User: The target is a bacterial ferredoxin: MATHFVTLITPEGETRLECSEDLSILDTASAHGLALPAVCRGGACSACVAKQVAGEAPDQSEQSYLSDEEVEAGYVLLCVAYARGECSFETHKTAEYLEQLAAKEV
The starting nanobody is: QVQLVESGGGLVQAGGSLRLSCAASGSTSDINLMGWYRQAPGKQRDFLAVIFSGGMTMYADSVKGRFTISRDNAKNTAYLQMNSLKVEDTAVYYCAAIESDGGPSLYWGQGTQVTVSS

The two are predicted to dock like this:
């Protein structure tokens, strides 16, 4: 079972987790007692959105909420994101995501 | 189609409180989240608070501890309780709703003016 180190930068601090490729980053965090925001858990909302700041892009092929531009900018839905290499994310980014979404509405 | 109607804005003295309401009508069964933004003259529309259908909330740091968002799912209505108001809270306040189907589509209300006087 392949695993990768994932660093999560939360408002409370930085946490480094060893994540299996078979378990979402959100579920891995929950298993280690780190509560991250989630509602739909199916990649269809912004509750679990994070922004990648380093490392390998995760597999989030199941997500259906973020635009291609938003994914390219580094937005990730942790509930359906699976690590494929060492990577780091800033979590709790729903507010930032919604602000950038509102700014596009001219 | 979702239509949003804000109410509850007005003039209030600094330190006071207001409660805003946002009633959603139309195709509301799939609204994933409802939220509040505000826009002061010459500024971008700023995020304040969001509440998801499951009850989870998130707040902008500038209003955390002073503002409380709540939701009545039976009425498809979101509320923003604003306490300890400051002059810098003066803005037009907008309700937003996002349907859960087909990705993010923001629906906006008409806005309600909140003016905080010293």
């Amino acid at each position: 079972m392949a695993t990768h180190f994932v660093t999560l930068i939360t408002p409370e601090g930085e946490t480094r987790l060893e994540c299996s490729e078979d378990l979402s980053i959100l579920d891995t965090a929950s298993a280690h007692g780190l509560a991250l925001p989630a509602v739909c858990r199916g990649g269809a909302c912004s509750a679990c959105v994070a922004k990648q700041v380093a490392g390998e892009a995760p597999d989030q092929s199941e997500q259906s909420y973020l635009s291609d531009e938003e994914v390219e900018a580094g937005y990730v839905l942790l509930c359906v994101a699976y690590a494929r290499g060492e990577c780091s994310f800033e979590t709790h980014k729903t507010a930032e995501y919604l602000e950038q979404l509102a700014a596009k509405e001219v | 189609q979702v239509q949003l109607v804000e109410s509850g804005g007005g003039l209030v003295q600094a330190g006071g409180s207001l409660r805003l309401s946002c009633a959603a009508s139309g195709s509301t069964s799939d609204i994933n989240l409802m939220g509040w933004y505000r826009q002061a003259p010459g500024k971008q529309r700023d995020f304040l608070a969001v509440i998801f259908s499951g009850g989870m909330t998130m707040y902008a740091d500038s209003v955390k501890g002073r503002f409380t968002i709540s939701r009545d799912n039976a009425k498809n209505t979101a509320y923003l309780q604003m306490n300890s108001l400051k002059v810098e809270d003066t803005a037009v306040y907008y309700c937003a709703a996002i349907e859960s189907d087909g990705g993010p589509s923001l629906y906006w209300g008409q806005g309600t003016q909140v003016t905080v006087s010293s």
Which part of the target are we looking at?

Model: The site combines loop residues (Pro37, Val39, Ala44 to Ala47, Ser64 and Tyr65) with a helical face running from Thr94 to Glu105. Numbering is sequential along each chain, not by an antibody scheme. All structures and outcomes here are computed predictions, not measurements. The starting nanobody, our first working design, has no reliably predicted placement on the target.

User: Following F52L, how does the binder compare with the working design?

Model: It is predicted to bind worse. This CDR2 mutation trades an aromatic ring for a smaller branched side chain. Neither version docks convincingly, so contacts cannot explain the difference.

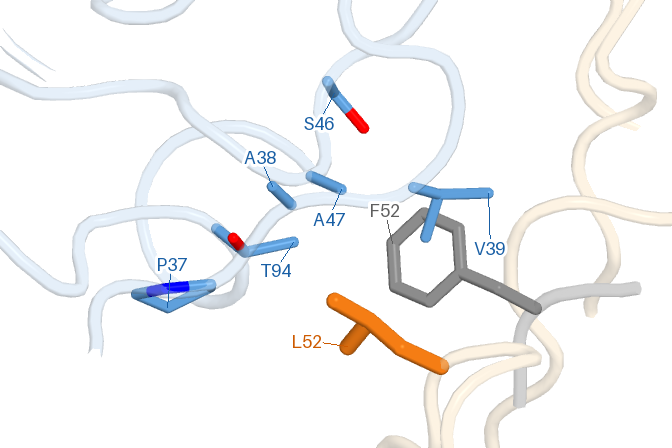
F52L near the target's Val39, Ser46 and Ala47, with the old side chain gray, the new one orange and target residues blue. The close-ups each come from a single predicted structure, whose polar contacts are dashed; only those that persist from model to model count as bonds in the text.

User: If we make N32E, M56F and G103P, do we lose affinity?

Model: No, the prediction is a large gain, and this becomes the working design. A defined complex now emerges. In CDR1, Glu32 lies against the target's Cys45 and Tyr65, hydrogen bonding to Tyr65 and the Ser46 backbone. In CDR2, Phe56 covers the target's nonpolar Pro37 and Val39. In CDR3, Pro103 only grazes the target's Ser64 and Tyr65, though it may stiffen the loop. The mutations arrive together, so none can take sole credit.

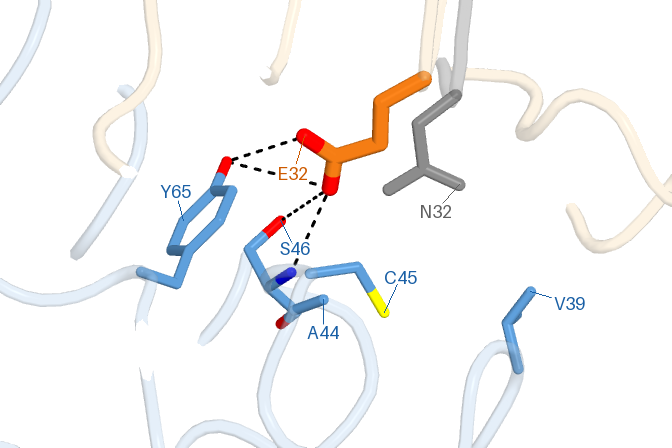
N32E beside the target's Cys45, Ser46 and Tyr65.

User: How would P104G change the interaction?

Model: It would weaken it greatly, according to the prediction. Pro104 in CDR3 rests on the target's Tyr65 and Leu101, and with glycine there is no dependable binding mode. Glycine removes the ring and frees the backbone, and either could be costly.

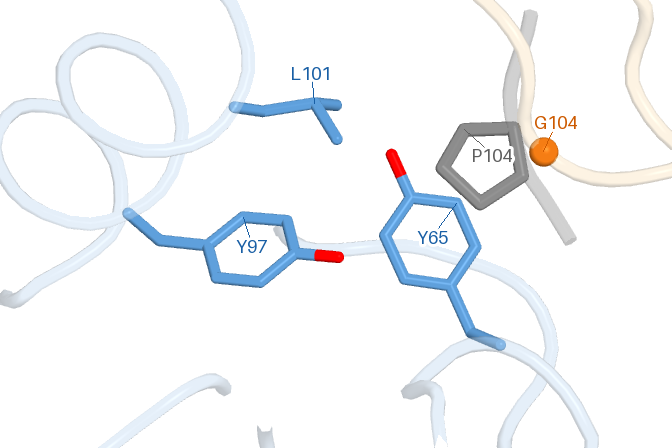
P104G with the target's Tyr65, Tyr97 and Leu101.

User: Suppose I claim that F52L would impair recognition in the current working design. True?

Model: True, recognition is predicted to suffer badly. Here Phe52 sits against the target's Val39, Cys45 and Ala47, while the leucine version has no credible placement. Leucine is also hydrophobic, so this patch may need the ring's broad, flat shape.

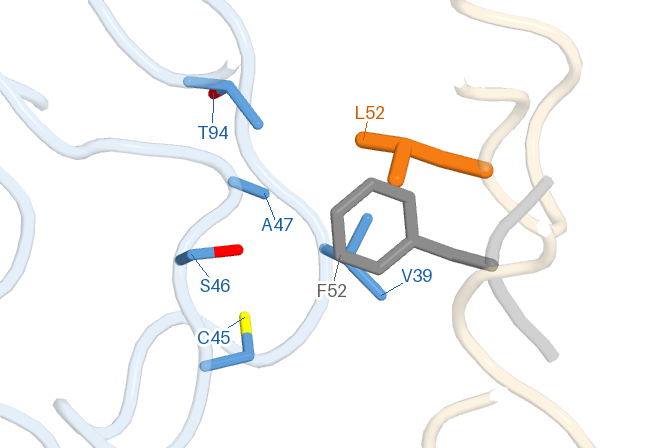
F52L among the target's Val39, Cys45 and Ala47.

User: Hypothetically, would S100V make the binder worse or better?

Model: Neither, as modelled, so Ser100 stays. This CDR3 serine brushes the target's Ala44 and Tyr65, whereas valine makes firmer contact with Tyr65. Meanwhile, the binder's Phe52 gains the target's Thr94 and loses Cys45. The changes may simply offset one another.

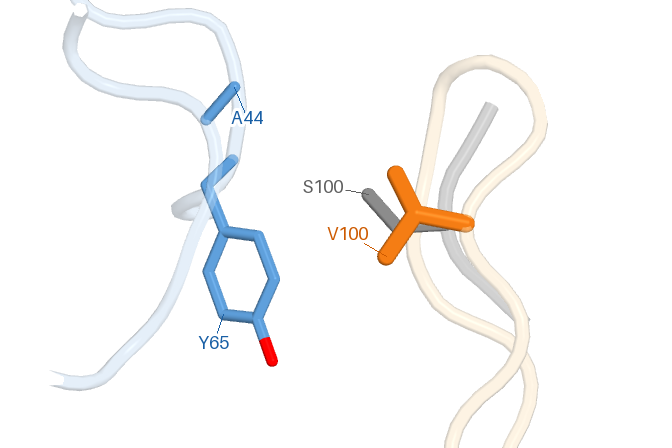
S100V next to the target's Ala44 and Tyr65.

User: After L33N, F52H and L106I, how does binding compare?

Model: It is expected to be much worse, with no trustworthy complex. In the working design, Leu33 in CDR1 lightly contacts the target's Ser46 and Leu98, Phe52 covers its loop patch, and Leu106 in CDR3 lies along the target's Leu101, Ala102 and Glu105. Asparagine and histidine add polarity to largely nonpolar contacts, and isoleucine branches closer to the backbone. Any of these could contribute.

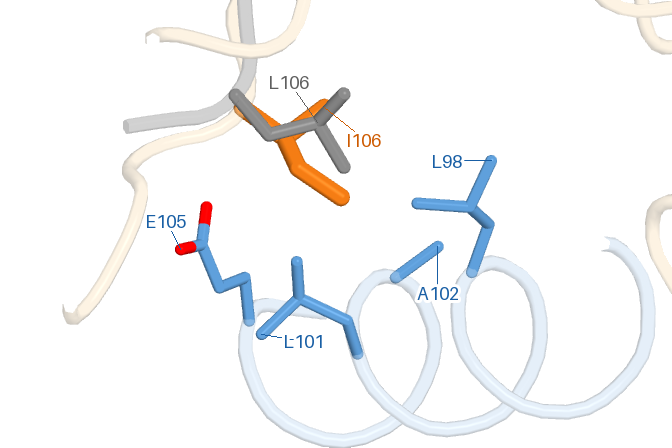
L106I by the target's Leu101, Ala102 and Glu105.

User: Does P104L cost us affinity?

Model: Yes, predicted affinity falls sharply. Proline's contacts with the target's Tyr65 and Leu101 give way to an uncertain placement. Leucine supplies the nonpolar surface that glycine lacks yet also fares badly, suggesting that proline's compact shape or backbone restraint is what matters.

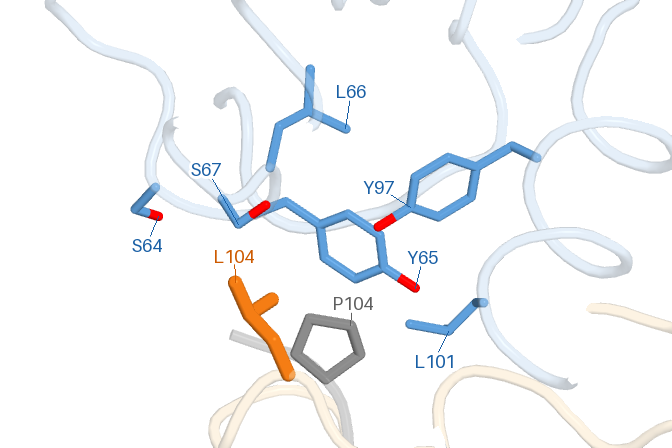
P104L near the target's Ser64, Tyr65 and Leu101.

User: What would M58I do to the interaction?

Model: It is predicted to strengthen it, and Ile58 joins the working design. Both side chains at this CDR2 position lean on the target's Thr94. The binder's framework Asp46 also ends up near the target's Glu99, a pairing of negative charges that should be unfavorable. The contacts therefore do not explain the gain, though the less flexible isoleucine may settle more readily against threonine.

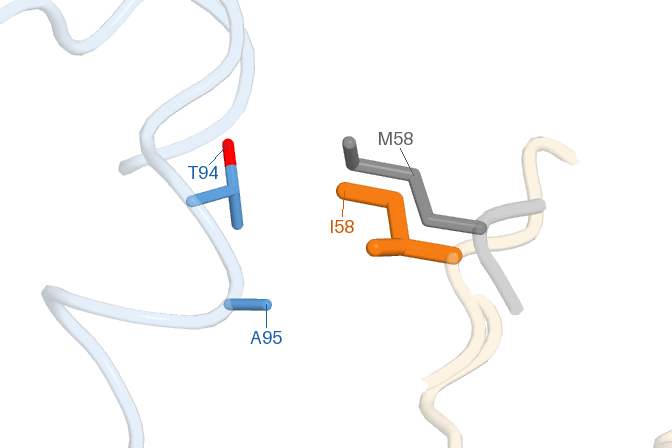
M58I beside the target's Thr94 and Ala95.

User: With Ile58 in place, P104G would impair recognition. Is that true?

Model: Yes, the predicted impairment is large. A complex is still modelled, but Gly104 keeps no consistent contact where proline meets the target's Tyr65 and Leu101. The binder's Ile98 gains packing on Tyr65, while its Glu32 loses both its packing there and its hydrogen bonds to Tyr65 and the Ser46 backbone. Proline thus seems to support contacts beyond its own.

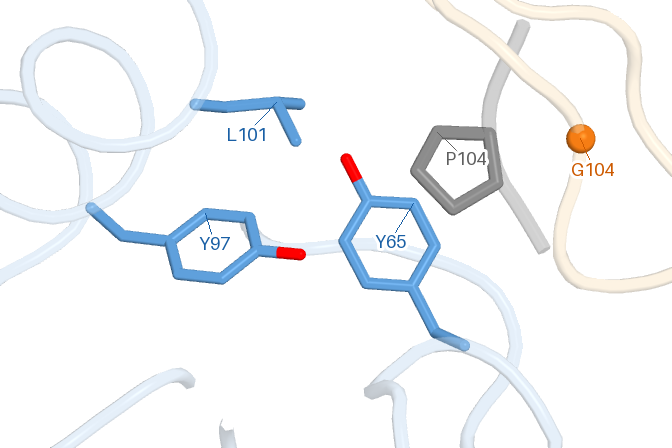
P104G shown against the target's Tyr65, Tyr97 and Leu101.

User: Would I58F, I98V and L106F together make it worse or better?

Model: Worse, by the prediction. Phe58 keeps the target's Thr94 and also reaches Pro37. In CDR3, Ile98 skims the target's Tyr65, Leu98 and Leu101, but the shorter valine misses Leu101. Phe106 keeps the target's Ala102 and exchanges Glu105 for Leu101. The binder's Asp46 also moves away from the target's Glu99. Neither that relief nor the added rings yield a net benefit, and the responsible mutation is unclear.

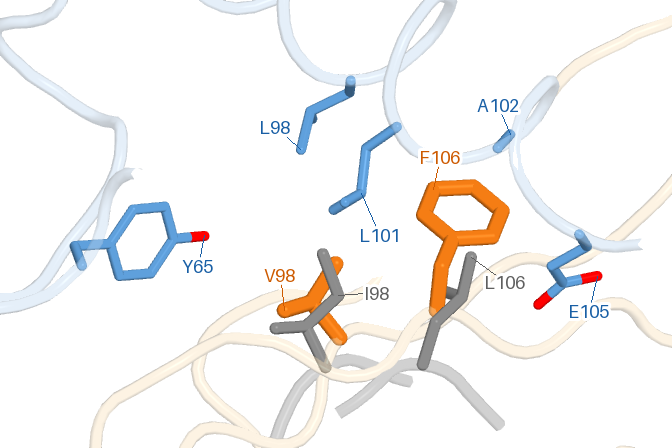
L106F and I98V with the target's Tyr65, Leu98, Leu101, Ala102 and Glu105.

User: Following I98F alone, how does the binder compare with the working design?

Model: Its predicted binding is far worse. Phenylalanine presses on the target's Leu98 and Leu101, which isoleucine only skims, but no longer touches Tyr65. The binder's Glu32 also loses its contact with the target's Cys45 and its hydrogen bonds to Tyr65 and the Ser46 backbone. The bulky ring may shift the binder, gaining helix contact at the expense of the loops.

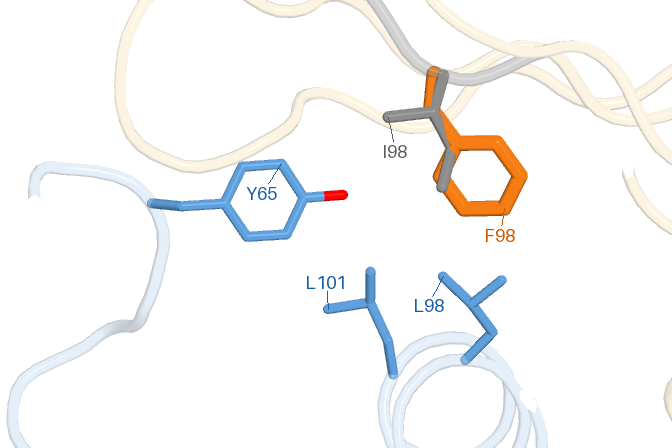
I98F near the target's Tyr65, Leu98 and Leu101.

User: If we make F56Y, I98L and L106Y, do we lose affinity?

Model: Yes, computed affinity drops. Tyr56 covers the target's Pro37 and Val39 just as phenylalanine does. Leucine at binder position 98 settles on the target's Leu101 but gives up the light contacts with its Tyr65 and Leu98. Tyr106 adds the target's Leu101 to Ala102 and Glu105. Neither new hydroxyl finds a hydrogen bond partner on the target, which may carry a cost, but the contacts single out no cause.

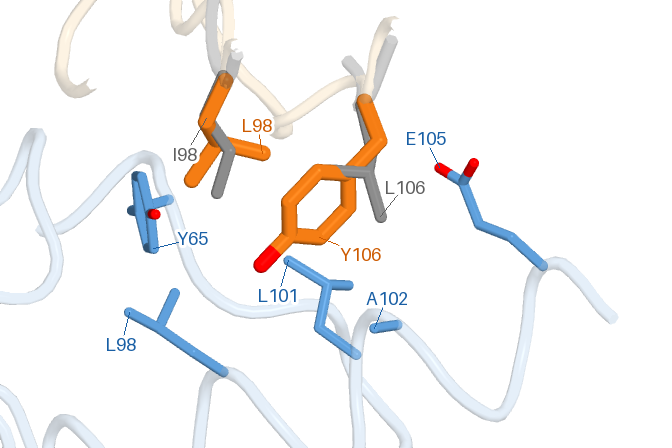
L106Y and I98L by the target's Tyr65, Leu98, Leu101, Ala102 and Glu105.

User: How would S105Y change the interaction?

Model: It should strengthen it, as modelled, and Tyr105 enters the working design. Ser105 in CDR3 has no lasting contact, while tyrosine just reaches the target's Glu105. The neighboring Leu106 gains packing on the target's Leu101, although the binder's Glu32 loses its hydrogen bond to the Ser46 backbone. With so little direct contact, the benefit may come from how CDR3 sits on the helix.

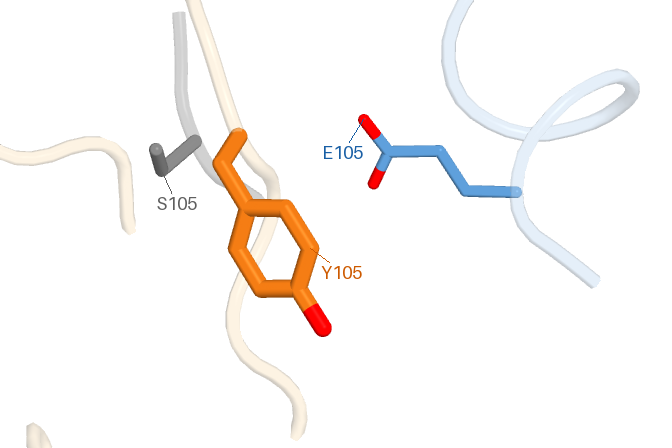
S105Y next to the target's Glu105.

User: Combining F52Y, F56V and P104G would impair recognition. True?

Model: True, a severe impairment is predicted, and no placement is convincing. Phe52 and Phe56 together cover the target's Pro37, Val39, Cys45 and Ala47. Tyrosine brings a hydroxyl to this nonpolar patch, and valine offers less surface. However, P104G, which removes the ring lying on the target's Tyr65 and Leu101, is very damaging alone in earlier designs, so the other mutations cannot be judged separately.

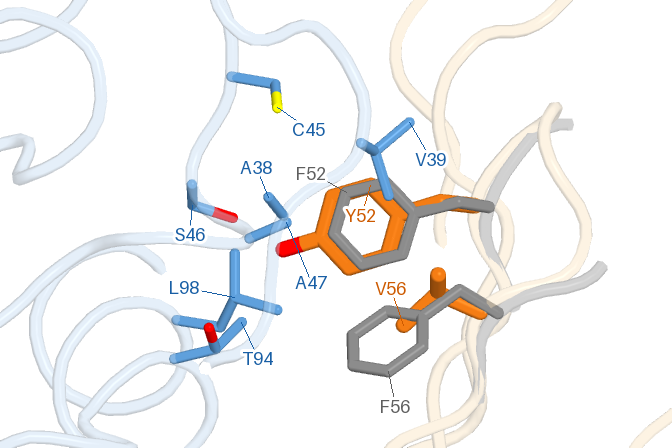
F52Y and F56V laid onto the earlier design's pose, near the target's Val39, Cys45 and Ala47.

User: Hypothetically, would P104L be worse or better now that Tyr105 is beside it?

Model: Much worse, in the prediction. Proline still sits on the target's Tyr65 and Leu101, and leucine again leaves the docking unresolved. The apparent need for proline persists with Ile58 and Tyr105 present.

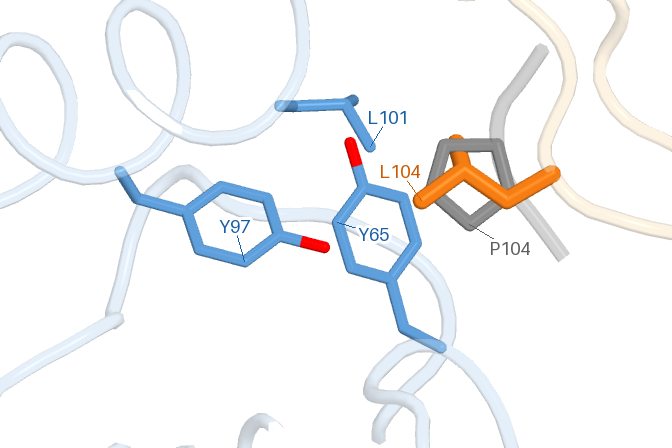
P104L with the target's Tyr65, Tyr97 and Leu101.

User: With E32Y, I58V and Y105D, how does binding compare?

Model: It is predicted to be far worse, with no reliable complex. Tyrosine replaces the glutamate that touches the target's Cys45 and hydrogen bonds to Tyr65. Valine shortens the side chain on the target's Thr94, and aspartate puts a negative charge where the binder approaches the target's Glu105. Each is a plausible liability, but their shares are unknown.

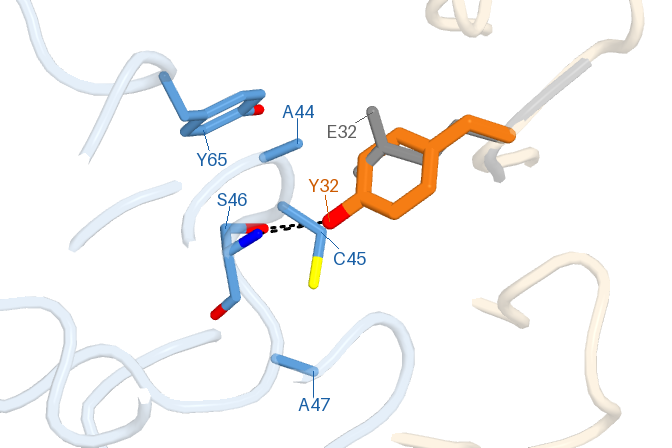
E32Y beside the target's Cys45, Ser46 and Tyr65.

User: Do we lose affinity with L33E?

Model: No, predicted affinity is about the same, and the working design keeps Leu33. Leucine rests on the target's Leu98, whereas Glu33 hydrogen bonds to the target's Tyr65 and to both the side chain and backbone of Ser46. The binder's Glu32 loses its contacts with Cys45 and Tyr65. One glutamate appears to take over from the other, which would explain the lack of gain.

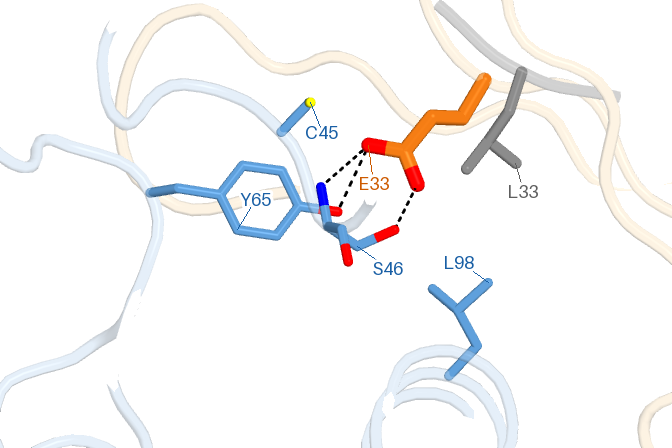
L33E among the target's Ser46, Tyr65 and Leu98.

User: How would E32V change the interaction?

Model: It is expected to weaken it greatly. Glu32 lies against the target's Cys45 and Tyr65 and hydrogen bonds to the latter, while valine makes no sustained contact. Valine is shorter and its side chain cannot accept a hydrogen bond, so reach and polarity may both matter.

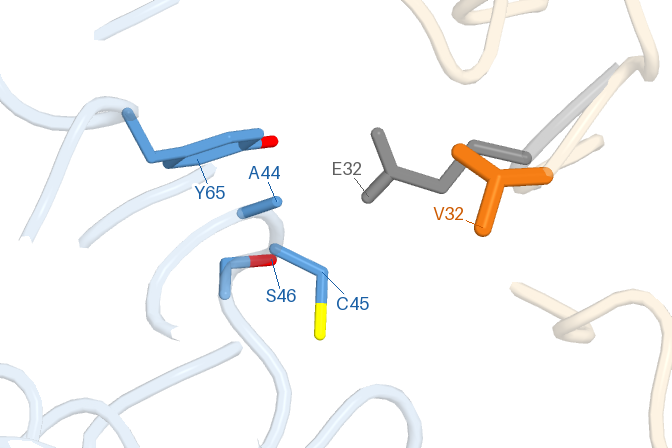
E32V near the target's Cys45, Ser46 and Tyr65.

User: Which design comes out best overall?

Model: The one carrying N32E, M56F, M58I, G103P and S105Y. It is predicted to bind far better than the start, although its modelled interface is only moderately certain.

Its sequence is: QVQLVESGGGLVQAGGSLRLSCAASGSTSDIELMGWYRQAPGKQRDFLAVIFSGGFTIYADSVKGRFTISRDNAKNTAYLQMNSLKVEDTAVYYCAAIESDGPPYLYWGQGTQVTVSS

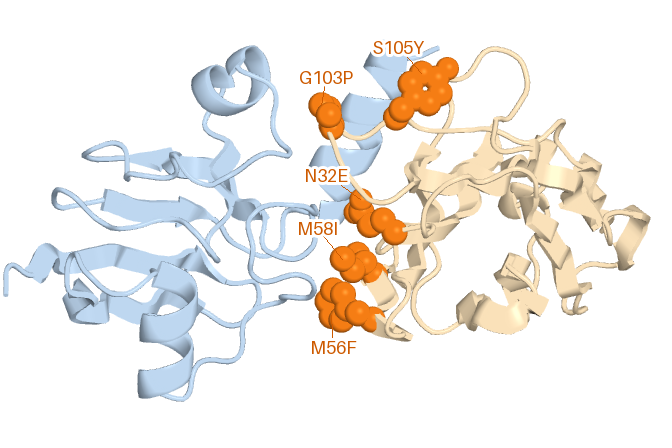
The whole final complex, with the target pale blue, the binder pale orange and side chains that differ from the start as orange spheres.

User: So what does this target want from a binder?

Model: The predictions favor a largely nonpolar surface with a polar anchor. That anchor is a CDR1 glutamate, here Glu32, reaching the target's Tyr65. Phe52 and Phe56 cover the loop patch of Pro37, Val39, Cys45 and Ala47, with the clearer evidence for the ring at 52. Pro104 sits on the target's Tyr65 and Leu101, and neither glycine nor leucine can stand in for it.

Along the target's helix, the favored design puts Ile58 on Thr94, Leu33 and Val50 on Leu98, and Leu106 on Leu101 and Ala102, with its backbone hydrogen bonding to Glu105. Tyrosine is preferred to serine at binder position 105. The framework also takes part: Tyr37 hydrogen bonds to the target's Leu98 backbone, Phe47 meets Ala95, Leu98 and Glu99, and Trp108 meets Ala102, though none of these binder residues is varied.

The predictions argue against replacing Pro104, or placing valine at binder position 32, leucine at 52 or phenylalanine at 98. They also caution against valuing a new contact that displaces an existing one.